# Editing an antibody Fv against a DUF1653 protein

The target is a DUF1653 domain-containing protein from Betaproteobacteria: MTPFPIDKPEPGQTFRHTDGGLYRFEGVARDSRDTAPLYIYKHLWPFDPLVWARPAIEWAGRFTAIPLSAVQEAMKGDRVAAQVQVIQAKEARRALPG

The starting antibody Fv is: VH: QVQLQESGPGLVKPSETLSLTCTVSGGSISDFDFYWGWIRQPPGKGLEWIGSINYTGRTYYNPSLKSRVTISVDTSKNQFSLKMNSMTAADTAVYYCARDDDDTHYVGGYYLGGYIRYWGQGTLVTVSS VL: QSALTQPPSVSGAPGQRVAISCTGSSANIGAGNAVHWYQQLPRTAPKLLIYGNSSRPSGVPDRFSGSQSGTSASLVITGLQPEDEADYFCQSSYGYSRVAVFGTGTKVTVL

Predicted structure:
């Protein structure tokens, strides 16, 4: 039996973050401090590519799977406008009363 | 309308443990977007970050304080807490609890990091014999 | 972990421009970490003034502006008002972590 969660993302699978940013799941690493599983993922759009790590327990509810074709279509759009939309979504979420 | 309120003793004897609680209203500690933190300010001096915790129990501590600090969360009470062992006169300060807005994505090409959007009103803790 | 360095005080007449420096190192601001600024009015808790180097939360007037270059950052107040008399703190992160580091603080006096 694998020690990993049953609903683990697959490498190469694409996701939309709650802020509208688009990502590709790269794989799983272990945190050298406490061996907790870290999900490794890459930002695709609309900001610069960067590889991120996040505790696997924080993934659910934050990311929603989307088809690669949807990512490719979004990347044809206005990058600056998409960046503004992500920033506004982050601020709207944080300004909510509860 | 997120509000944070510190509670706990205002006086602690040297070598004893400080225990503070922060009660959150108008928001939820279970929200995955946030860390919940403690900052202190000695009278007339600057701000020192102590540490923070998120809804999963993941903690980050100021390395200079880590050996004597524990932060915990109680999501059922919508509270988080600070324990600091081995208090000395140098630990006399106003202690603030805070909501740390977690932002792991670039804005304008920079790593944003955590920043404090909401502060508690602060509580003075005096360490005296 | 060293604090970010700020001048202890700056002053200006009403209507003037003042600037507050925040000097870090390659371990914090120079690692690409954003700088945030807080205003602390007398006998009150700090309040977020600028985040992400230059962004203003709702309710902060546009006479407050922030910038970052290299290992340093700056807060500029134009059109200085009597109510701007307060302590101002910068804050960034250490390395690529959630370990926060504050500046030493600057008292702004309105003459």
């Amino acid at each position: 039996m694998t020690p990993f969660p049953i609903d683990k993302p697959e490498p190469g699978q694409t996701f939309r973050h709650t802020d509208g940013g688009l990502y590709r799941f790269e794989g799983v690493a272990r945190d050298s401090r406490d061996t907790a599983p870290l999900y490794i993922y890459k930002h695709l759009w609309p900001f610069d590519p960067l590889v991120w790590a996040r505790p696997a327990i924080e993934w659910a509810g934050r990311f929603t799977a989307i088809p690669l074709s949807a990512v490719q279509e979004a990347m044809k759009g206005d990058r600056v406008a998409a960046q503004v939309q992500v920033i506004q979504a982050k601020e709207a979420r944080r300004a909510l009363p509860g | 309308q997120v509000q944070l309120q510190e509670s706990g003793p205002g006086l602690v004897k040297p070598s004893e443990t400080l225990s503070l609680t922060c009660t959150v209203s108008g928001g939820s500690i279970s929200d995955f977007d946030f860390y919940w933190g403690w900052i202190r300010q000695p009278p007339g001096k600057g701000l020192e970050w102590i540490g923070s915790i998120n809804y999963t129990g993941r903690t980050y501590y100021n390395p200079s304080l880590k050996s004597r600090v524990t932060i915990s969360v109680d999501t059922s009470k919508n509270q988080f807490s600070l324990k600091m062992n081995s208090m000395t006169a140098a630990d006399t300060a106003v202690y603030y609890c805070a909501r740390d807005d977690d932002d792991t994505h670039y804005v304008g090409g920079y790593y944003l990091g955590g920043y404090i959007r909401y502060w508690g009103q602060g509580t003075l803790v005096t360490v005296s014999s | 972990q060293s604090a970010l360095t700020q001048p202890p005080s700056v002053s200006g007449a009403p209507g003037q421009r003042v600037a507050i420096s925040c000097t870090g190192s390659s371990a914090n601001i120079g690692a690409g970490n954003a700088v945030h600024w807080y205003q602390q009015l007398p006998r009150t808790a700090p309040k977020l003034l600028i985040y992400g180097n230059s962004s203003r939360p709702s309710g902060v007037p546009d006479r407050f502006s922030g910038s970052q270059s290299g290992t340093s950052a700056s807060l500029v107040i134009t059109g200085l008002q009597p109510e701007d008399e307060a302590d101002y703190f910068c804050q960034s992160s250490y390395g690529y972590s959630r370990v926060a580091v504050f500046g030493t603080g600057t008292k702004v006096t309105v003459l």

All structures and outcomes here are computed predictions, not measured results. Antibody residues are marked HC (heavy chain) or LC (light chain), unmarked residues are the target's, and each chain is numbered sequentially.

The site combines charged helices with a hydrophobic strand surface. At the start, HC Asp31, HC Asp33 and HC Asp103 form salt bridges along a helix bearing Lys90, Arg93 and Arg94. CDR-H1 and CDR-H2 meet another helix around Glu58 and Arg62, while CDR-H3 covers strand residues Leu50 and Trp52. Each round edits the best design so far, called the current lead.

## Round 1: HC F32L

HC F32L is strongly disfavored by the calculation. In CDR-H1, HC Phe32 lies against Gly61 and Arg62, and its backbone hydrogen-bonds to Arg62. With leucine, no reliable binding pose emerges. A flat ring may cover this helical surface better than a branched side chain can.

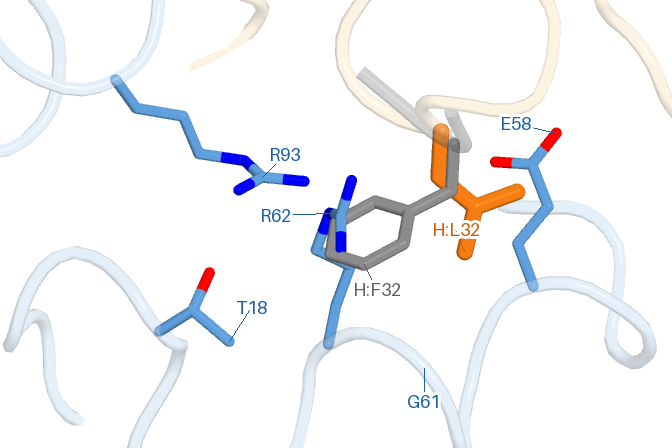
HC F32L near Thr18, Glu58, Gly61, Arg62 and Arg93, with the old side chain gray, the new one orange and target residues blue. The close-ups each come from a single predicted structure, whose polar contacts are dashed; the discussion ignores those that don't recur across predictions.

## Round 2: HC T104G and HC Y115H

The calculation strongly disfavors HC T104G with HC Y115H. Both original CDR-H3 residues make only light contact, HC Thr104 with Trp52 and HC Tyr115 with Arg94, yet the variant cannot be placed confidently. Those contacts explain little. Glycine might loosen the loop, but neither edit is tested alone.

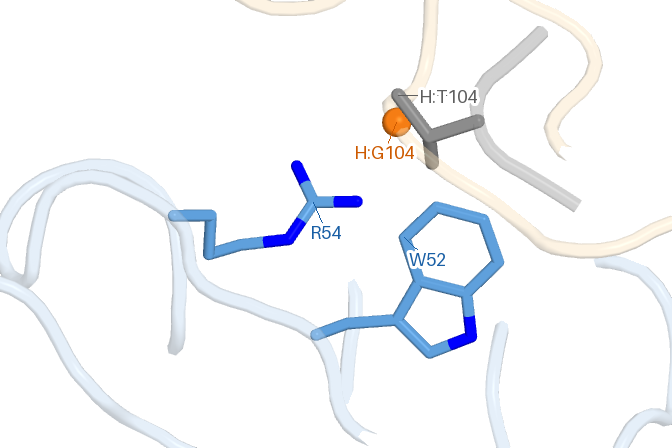
HC T104G beside Trp52 and Arg54.

## Round 3: HC Y106I and HC R117Y

Together, HC Y106I and HC R117Y are neither favored nor disfavored, so the current lead stays. Where HC Tyr106 rests on Leu50, isoleucine also reaches Asp48 and Trp52 and forms a backbone-to-backbone hydrogen bond with Asp48. However, the salt bridge from HC Arg117 to Glu91 disappears, and its tyrosine replacement only grazes Arg94. HC Asp31 also loses Arg93. Gains and losses may cancel.

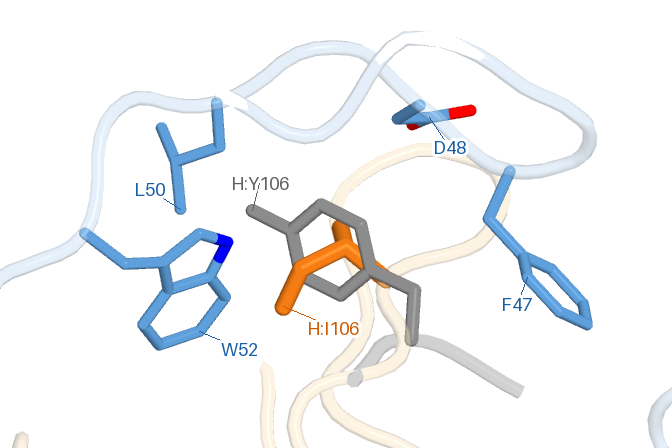
HC Y106I among Phe47, Asp48, Leu50 and Trp52.

## Round 4: HC G108N and HC Y111W

The calculation is about indifferent to HC G108N with HC Y111W, and neither is kept. HC position 108 trades a glancing contact with Phe47 for one with Ile87. HC Trp111 covers Leu50 as well as Trp52, the tyrosine's partner, while HC His105 leaves His17. The wider aromatic contact brings no evident net benefit in this pairing.

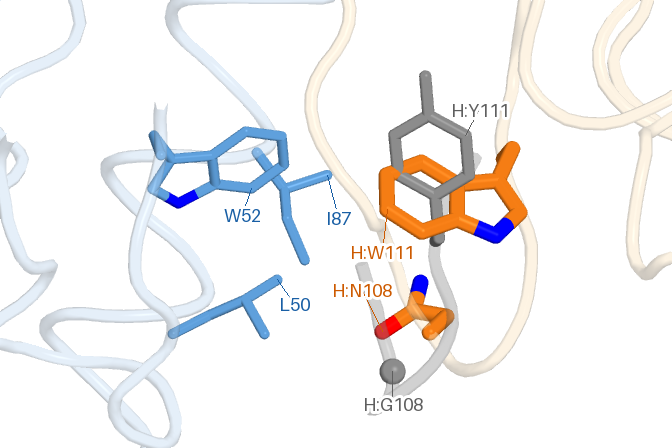
HC Y111W and HC G108N with Leu50, Trp52 and Ile87.

## Round 5: HC Y55F and HC Y111L

Pairing HC Y55F with HC Y111L is disfavored. In the current lead, HC Tyr55 of CDR-H2 brushes Ile57, Glu58 and Arg62, and HC Tyr111 sits against Trp52. The variant's pose is uncertain, so the cost could lie in the missing hydroxyl, the missing aromatic partner for Trp52, or both.

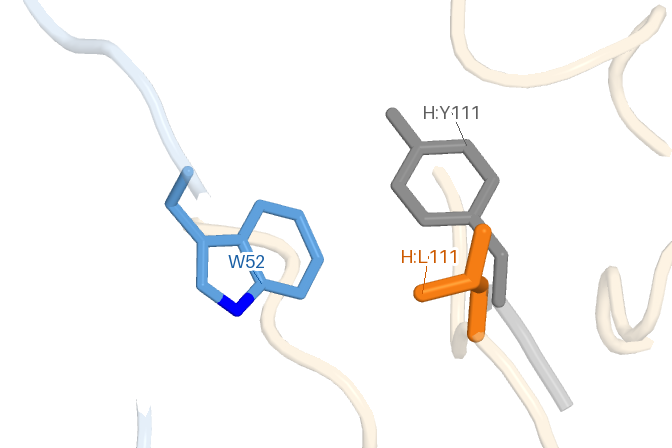
HC Y111L next to Trp52.

## Round 6: HC N54L, HC D102E and HC Y106W

The combination of HC N54L, HC D102E and HC Y106W is strongly disfavored. Beforehand, HC Asn54 hydrogen-bonds to Glu58, the HC Asp102 backbone bonds to Arg94, and HC Tyr106 contacts Leu50. Afterward, there is no dependable pose. Leucine cannot replace the amide's hydrogen bond, and the other edits add bulk to CDR-H3, so any of them could contribute.

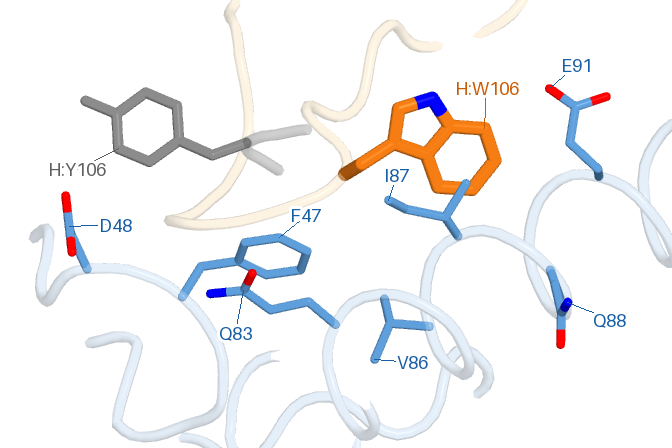
HC Y106W, superimposed on the earlier design's pose, with target residues including Phe47, Asp48, Gln83 and Ile87.

## Round 7: HC D102P

On its own, HC D102P is strongly disfavored by the calculation. HC Asp102 engages Arg94 through a backbone hydrogen bond, and the proline variant finds no convincing placement. Proline restricts backbone angles and lacks an amide hydrogen, so it probably disturbs the loop shape that meets Arg94.

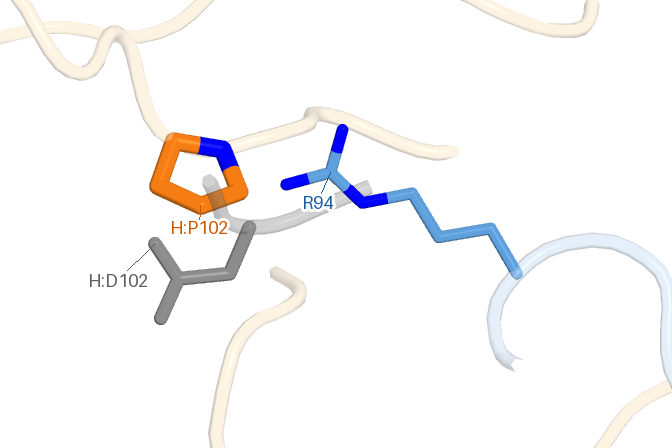
HC D102P beside Arg94.

## Round 8: HC D33T and HC D103I

The calculation heavily disfavors HC D33T with HC D103I. HC Asp33 forms a salt bridge with Arg93, and HC Asp103 pairs with Lys90 and Arg94. Without these carboxylates, the complex cannot be modelled confidently. Removing negative charge opposite a basic helix is the likely cause, though each edit's share is unknown.

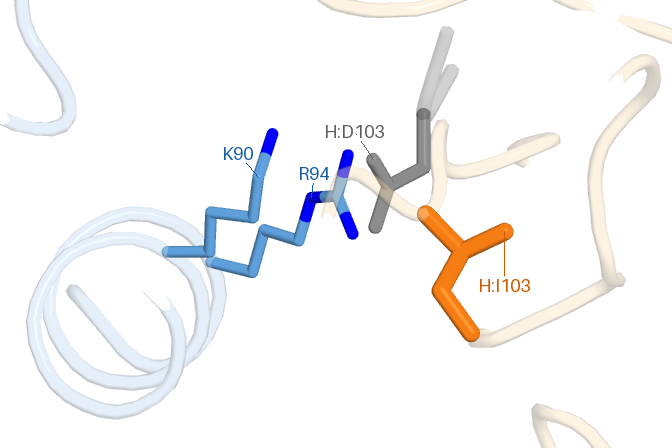
HC D103I, overlaid on the earlier design's pose, with Lys90 and Arg94.

## Round 9: HC D33L and HC N54S

HC D33L combined with HC N54S is strongly disfavored. Leucine cannot reproduce the salt bridge from HC Asp33 to Arg93, and serine may be too short to reach Glu58 as HC Asn54 does. No trustworthy pose is available to check either idea, and the starting design remains the current lead.

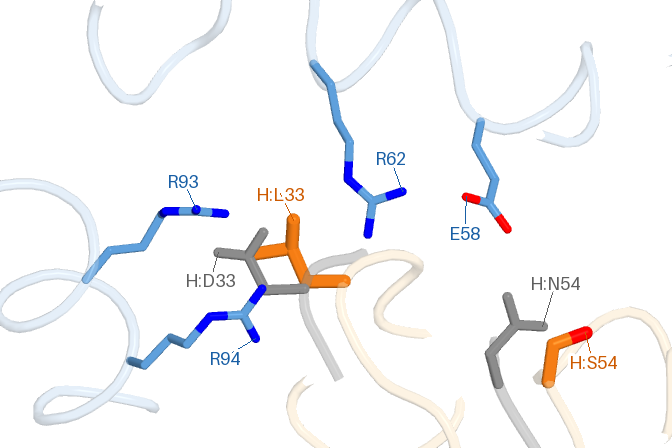
HC D33L and HC N54S with Glu58, Arg62, Arg93 and Arg94.

## Round 10: LC S55I

LC S55I is favored by the calculation and enters the current lead. In CDR-L2, LC Ser55 has no lasting target contact, whereas isoleucine packs against Ile87. The LC Ser58 backbone also gains a hydrogen bond to Glu91, although some packing is lost, including that of HC Val107 on Ile87. Matching one aliphatic side chain with another plausibly gives the light chain a better predicted hold on this helix.

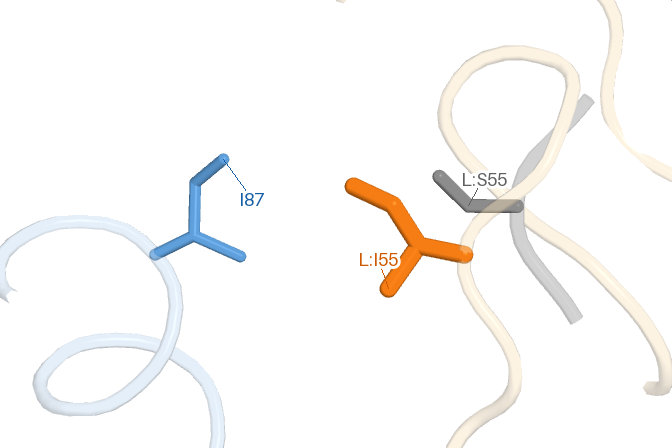
LC S55I beside Ile87.

## Round 11: HC T104H, HC Y106L and HC R117P

Made together, HC T104H, HC Y106L and HC R117P are strongly favored, and all are carried forward. HC His104 keeps the threonine's contact with Trp52 and adds a hydrogen bond to Tyr41. HC Leu106 retains packing on Asp48 and Leu50 and gains a backbone-to-backbone bond with Asp48. HC Pro117 makes no persistent contact here, giving up the arginine's links to Glu91, Arg94 and Ala95.

The pose also shifts. HC Asp31 switches its salt bridge from Arg93 to Arg62, HC Asp33 also pairs with Arg62, and HC Phe32 meets Glu58. The benefit may come from this broader reseating, and no single edit can be credited.

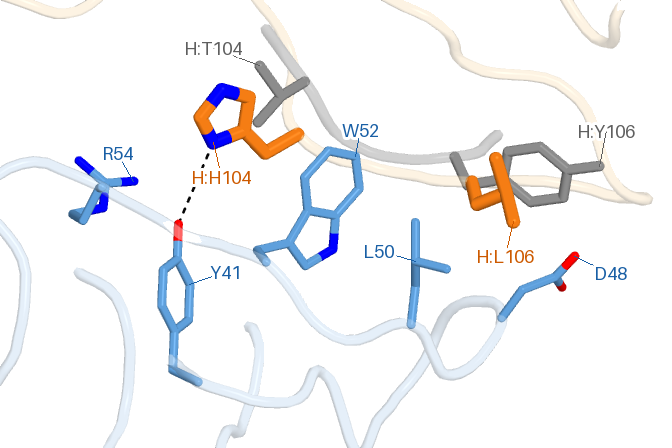
HC Y106L and HC T104H among Tyr41, Asp48, Leu50, Trp52 and Arg54.

## Round 12: HC V107L

The calculation disfavors HC V107L. Valine and leucine both lie against Phe47, so the local contact does not explain the result. Elsewhere, HC Arg58 loses a salt bridge to the target's Asp31, and hydrogen bonds vanish from HC His104 to Tyr41 and from LC Tyr51 to Lys90. The longer side chain may nudge the interface in this version of the loop.

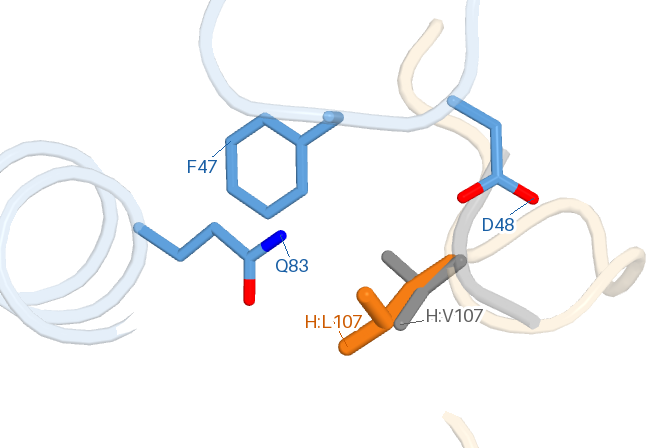
HC V107L near Phe47, Asp48 and Gln83.

## Round 13: HC V107L and HC G108N

HC V107L together with HC G108N is favored, and both join the current lead. HC position 107 still contacts Phe47, and the backbone at HC position 108 still bonds to Asp48. Since leucine alone is disfavored, asparagine makes the difference in this background, although the contacts do not show why. Replacing a flexible glycine may steady the shifted loop. In round 4, with another pose and partner edit, the same substitution brings no net gain.

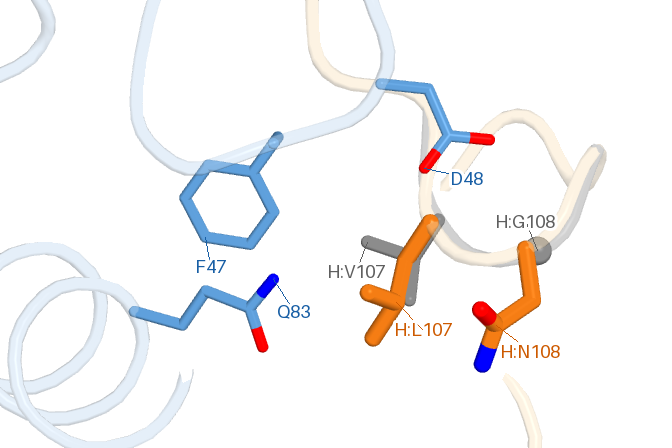
HC V107L and HC G108N with Phe47, Asp48 and Gln83.

## Round 14: HC F32L

Applied to the current lead, HC F32L is strongly disfavored. The phenylalanine now spans Glu58 and Arg62, but leucine reaches only Glu58. Other losses include the hydrogen bond from HC Tyr55 to Glu58. Together with round 1, this suggests that the ring supports the interface around Arg62 in either pose.

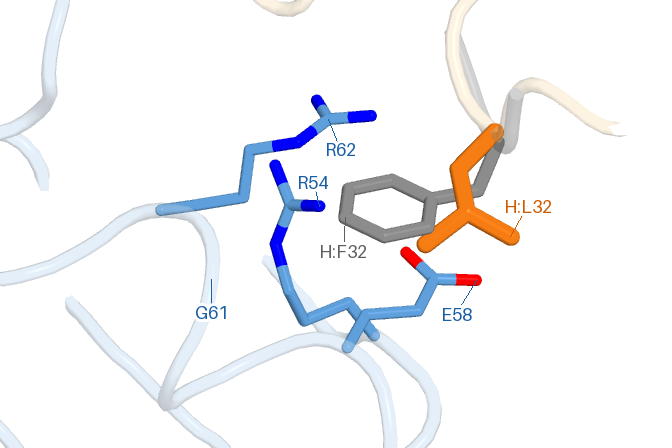
HC F32L among Arg54, Glu58, Gly61 and Arg62.

## Round 15: HC R99F, HC L107K and LC Y51D

The calculation strongly disfavors the set HC R99F, HC L107K and LC Y51D. HC Phe99 touches Arg94 but lacks the arginine's hydrogen bond to that residue's backbone. HC Lys107 exchanges packing on Phe47 for a bond to Gln83. The framework residue LC Tyr51 hydrogen-bonds to Lys90 and Glu91 and touches Leu96, whereas aspartate holds none of them, perhaps being too short or repelled by Glu91. The pose moves as well, and the separate effects cannot be untangled.

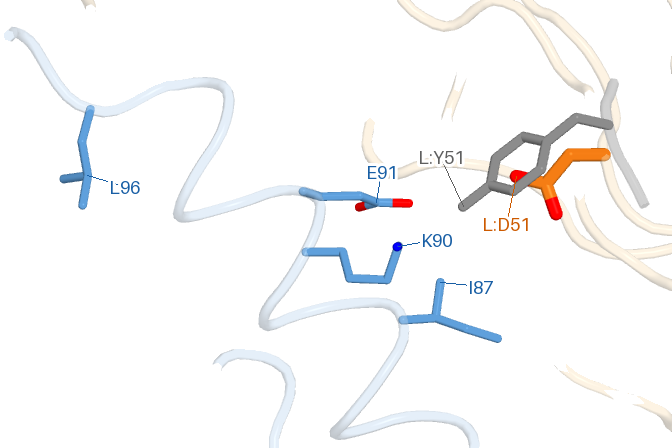
LC Y51D with Ile87, Lys90, Glu91 and Leu96.

## Round 16: LC R98G

LC R98G, in CDR-L3, is strongly disfavored. Neither residue contacts the target consistently, yet CDR-H1 changes partners: HC Asp31 and HC Asp33 lose their salt bridges to Arg62, and HC Asp31 returns to Arg93. The effect appears indirect, with LC Arg98 perhaps supporting the arrangement of the binding loops.

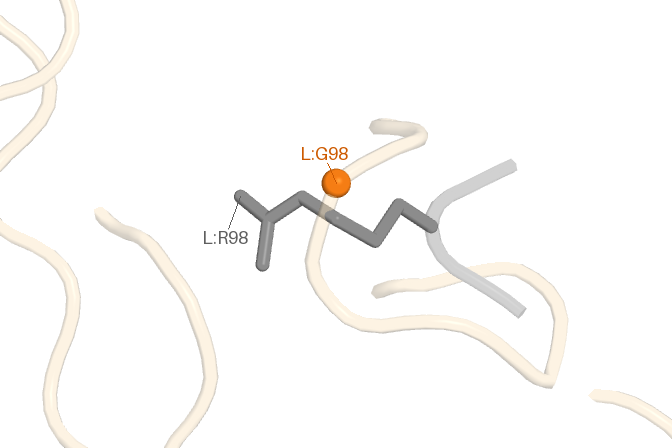
LC R98G, with no target residue near enough to be drawn.

## Round 17: HC L107I

HC L107I is neither favored nor disfavored, so leucine stays. Both isomers pack against Phe47. HC Phe32 gains contact with Gly61, while HC His104 loses its hydrogen bond to Tyr41. Either branching pattern seems acceptable beside HC Asn108, and losing the Tyr41 bond is not necessarily costly.

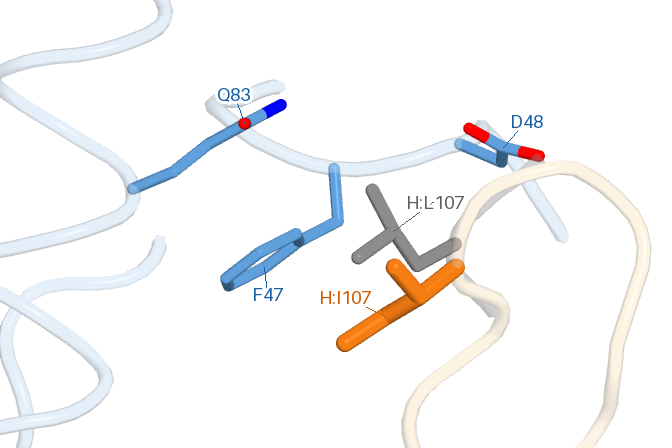
HC L107I near Phe47, Asp48 and Gln83.

## Round 18: HC D31E and HC L106F

HC D31E with HC L106F is disfavored by the calculation. Glutamate keeps the charge of HC Asp31 but not its salt bridge to Arg62. HC Phe106 preserves the leucine's contacts with Asp48, Leu50 and Trp52. Elsewhere, HC Leu112 gains Phe47, while HC Pro117 loses the packing on Leu96 and Pro97 that it has in the current lead. Either the longer acid or the bulkier ring could be responsible.

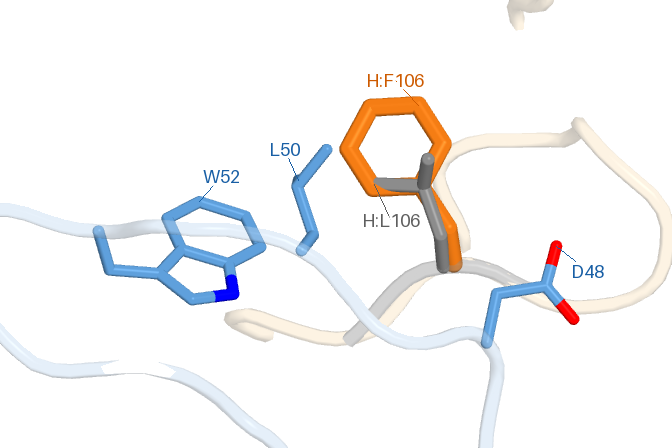
HC L106F beside Asp48, Leu50 and Trp52.

## The final design and what the target wants

The best design overall comes from round 13 and is strongly favored over the start, with a confidently predicted interface. It carries LC S55I, HC T104H, HC Y106L, HC V107L, HC G108N and HC R117P.

Its sequence is: VH: QVQLQESGPGLVKPSETLSLTCTVSGGSISDFDFYWGWIRQPPGKGLEWIGSINYTGRTYYNPSLKSRVTISVDTSKNQFSLKMNSMTAADTAVYYCARDDDDHHLLNGYYLGGYIPYWGQGTLVTVSS VL: QSALTQPPSVSGAPGQRVAISCTGSSANIGAGNAVHWYQQLPRTAPKLLIYGNSIRPSGVPDRFSGSQSGTSASLVITGLQPEDEADYFCQSSYGYSRVAVFGTGTKVTVL

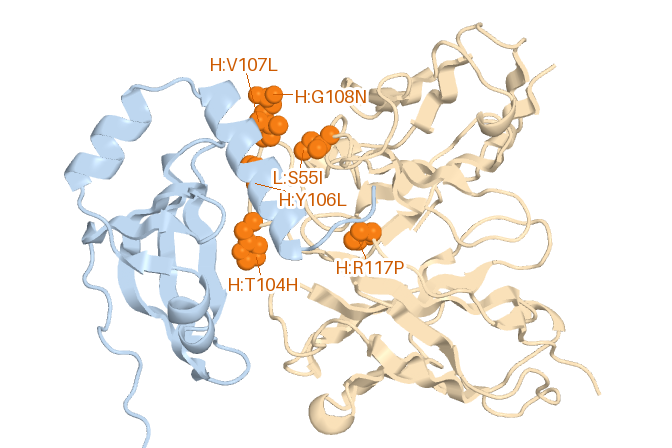
The whole final complex, with the target pale blue, the binder pale orange and side chains that differ from the start as orange spheres.

At the helices, the predictions favor short acidic side chains facing basic ones: HC Asp31 at Arg62, HC Asp33 at Arg62, Arg93 and Arg94, HC Asp101 at Arg94, and HC Asp103 at Lys90. Single edits give the clearest support for the ring of HC Phe32 against Arg62 and for aliphatic LC Ile55 against Ile87. The favored designs also keep the hydrogen bonds from HC Arg99 to the Arg94 backbone and from LC Tyr51 to Glu91.

At the strands and adjoining loop, the predictions favor a CDR-H3 that combines hydrophobic packing with backbone hydrogen bonds to Asp48. HC His104 and HC Tyr111 meet Trp52, HC Leu106 covers Leu50, and leucine or isoleucine at HC position 107 suits Phe47 when HC Asn108 is present. HC His104, HC Leu106 and HC Pro117 are supported only as a group.

The predictions argue against leucine at HC position 32, proline at HC position 102, glycine at LC position 98, and combinations that strip away the interface aspartates. Even a conservative edit, or one away from the target, can weaken predicted binding, so each is best judged together with its neighbors and the pose they adopt.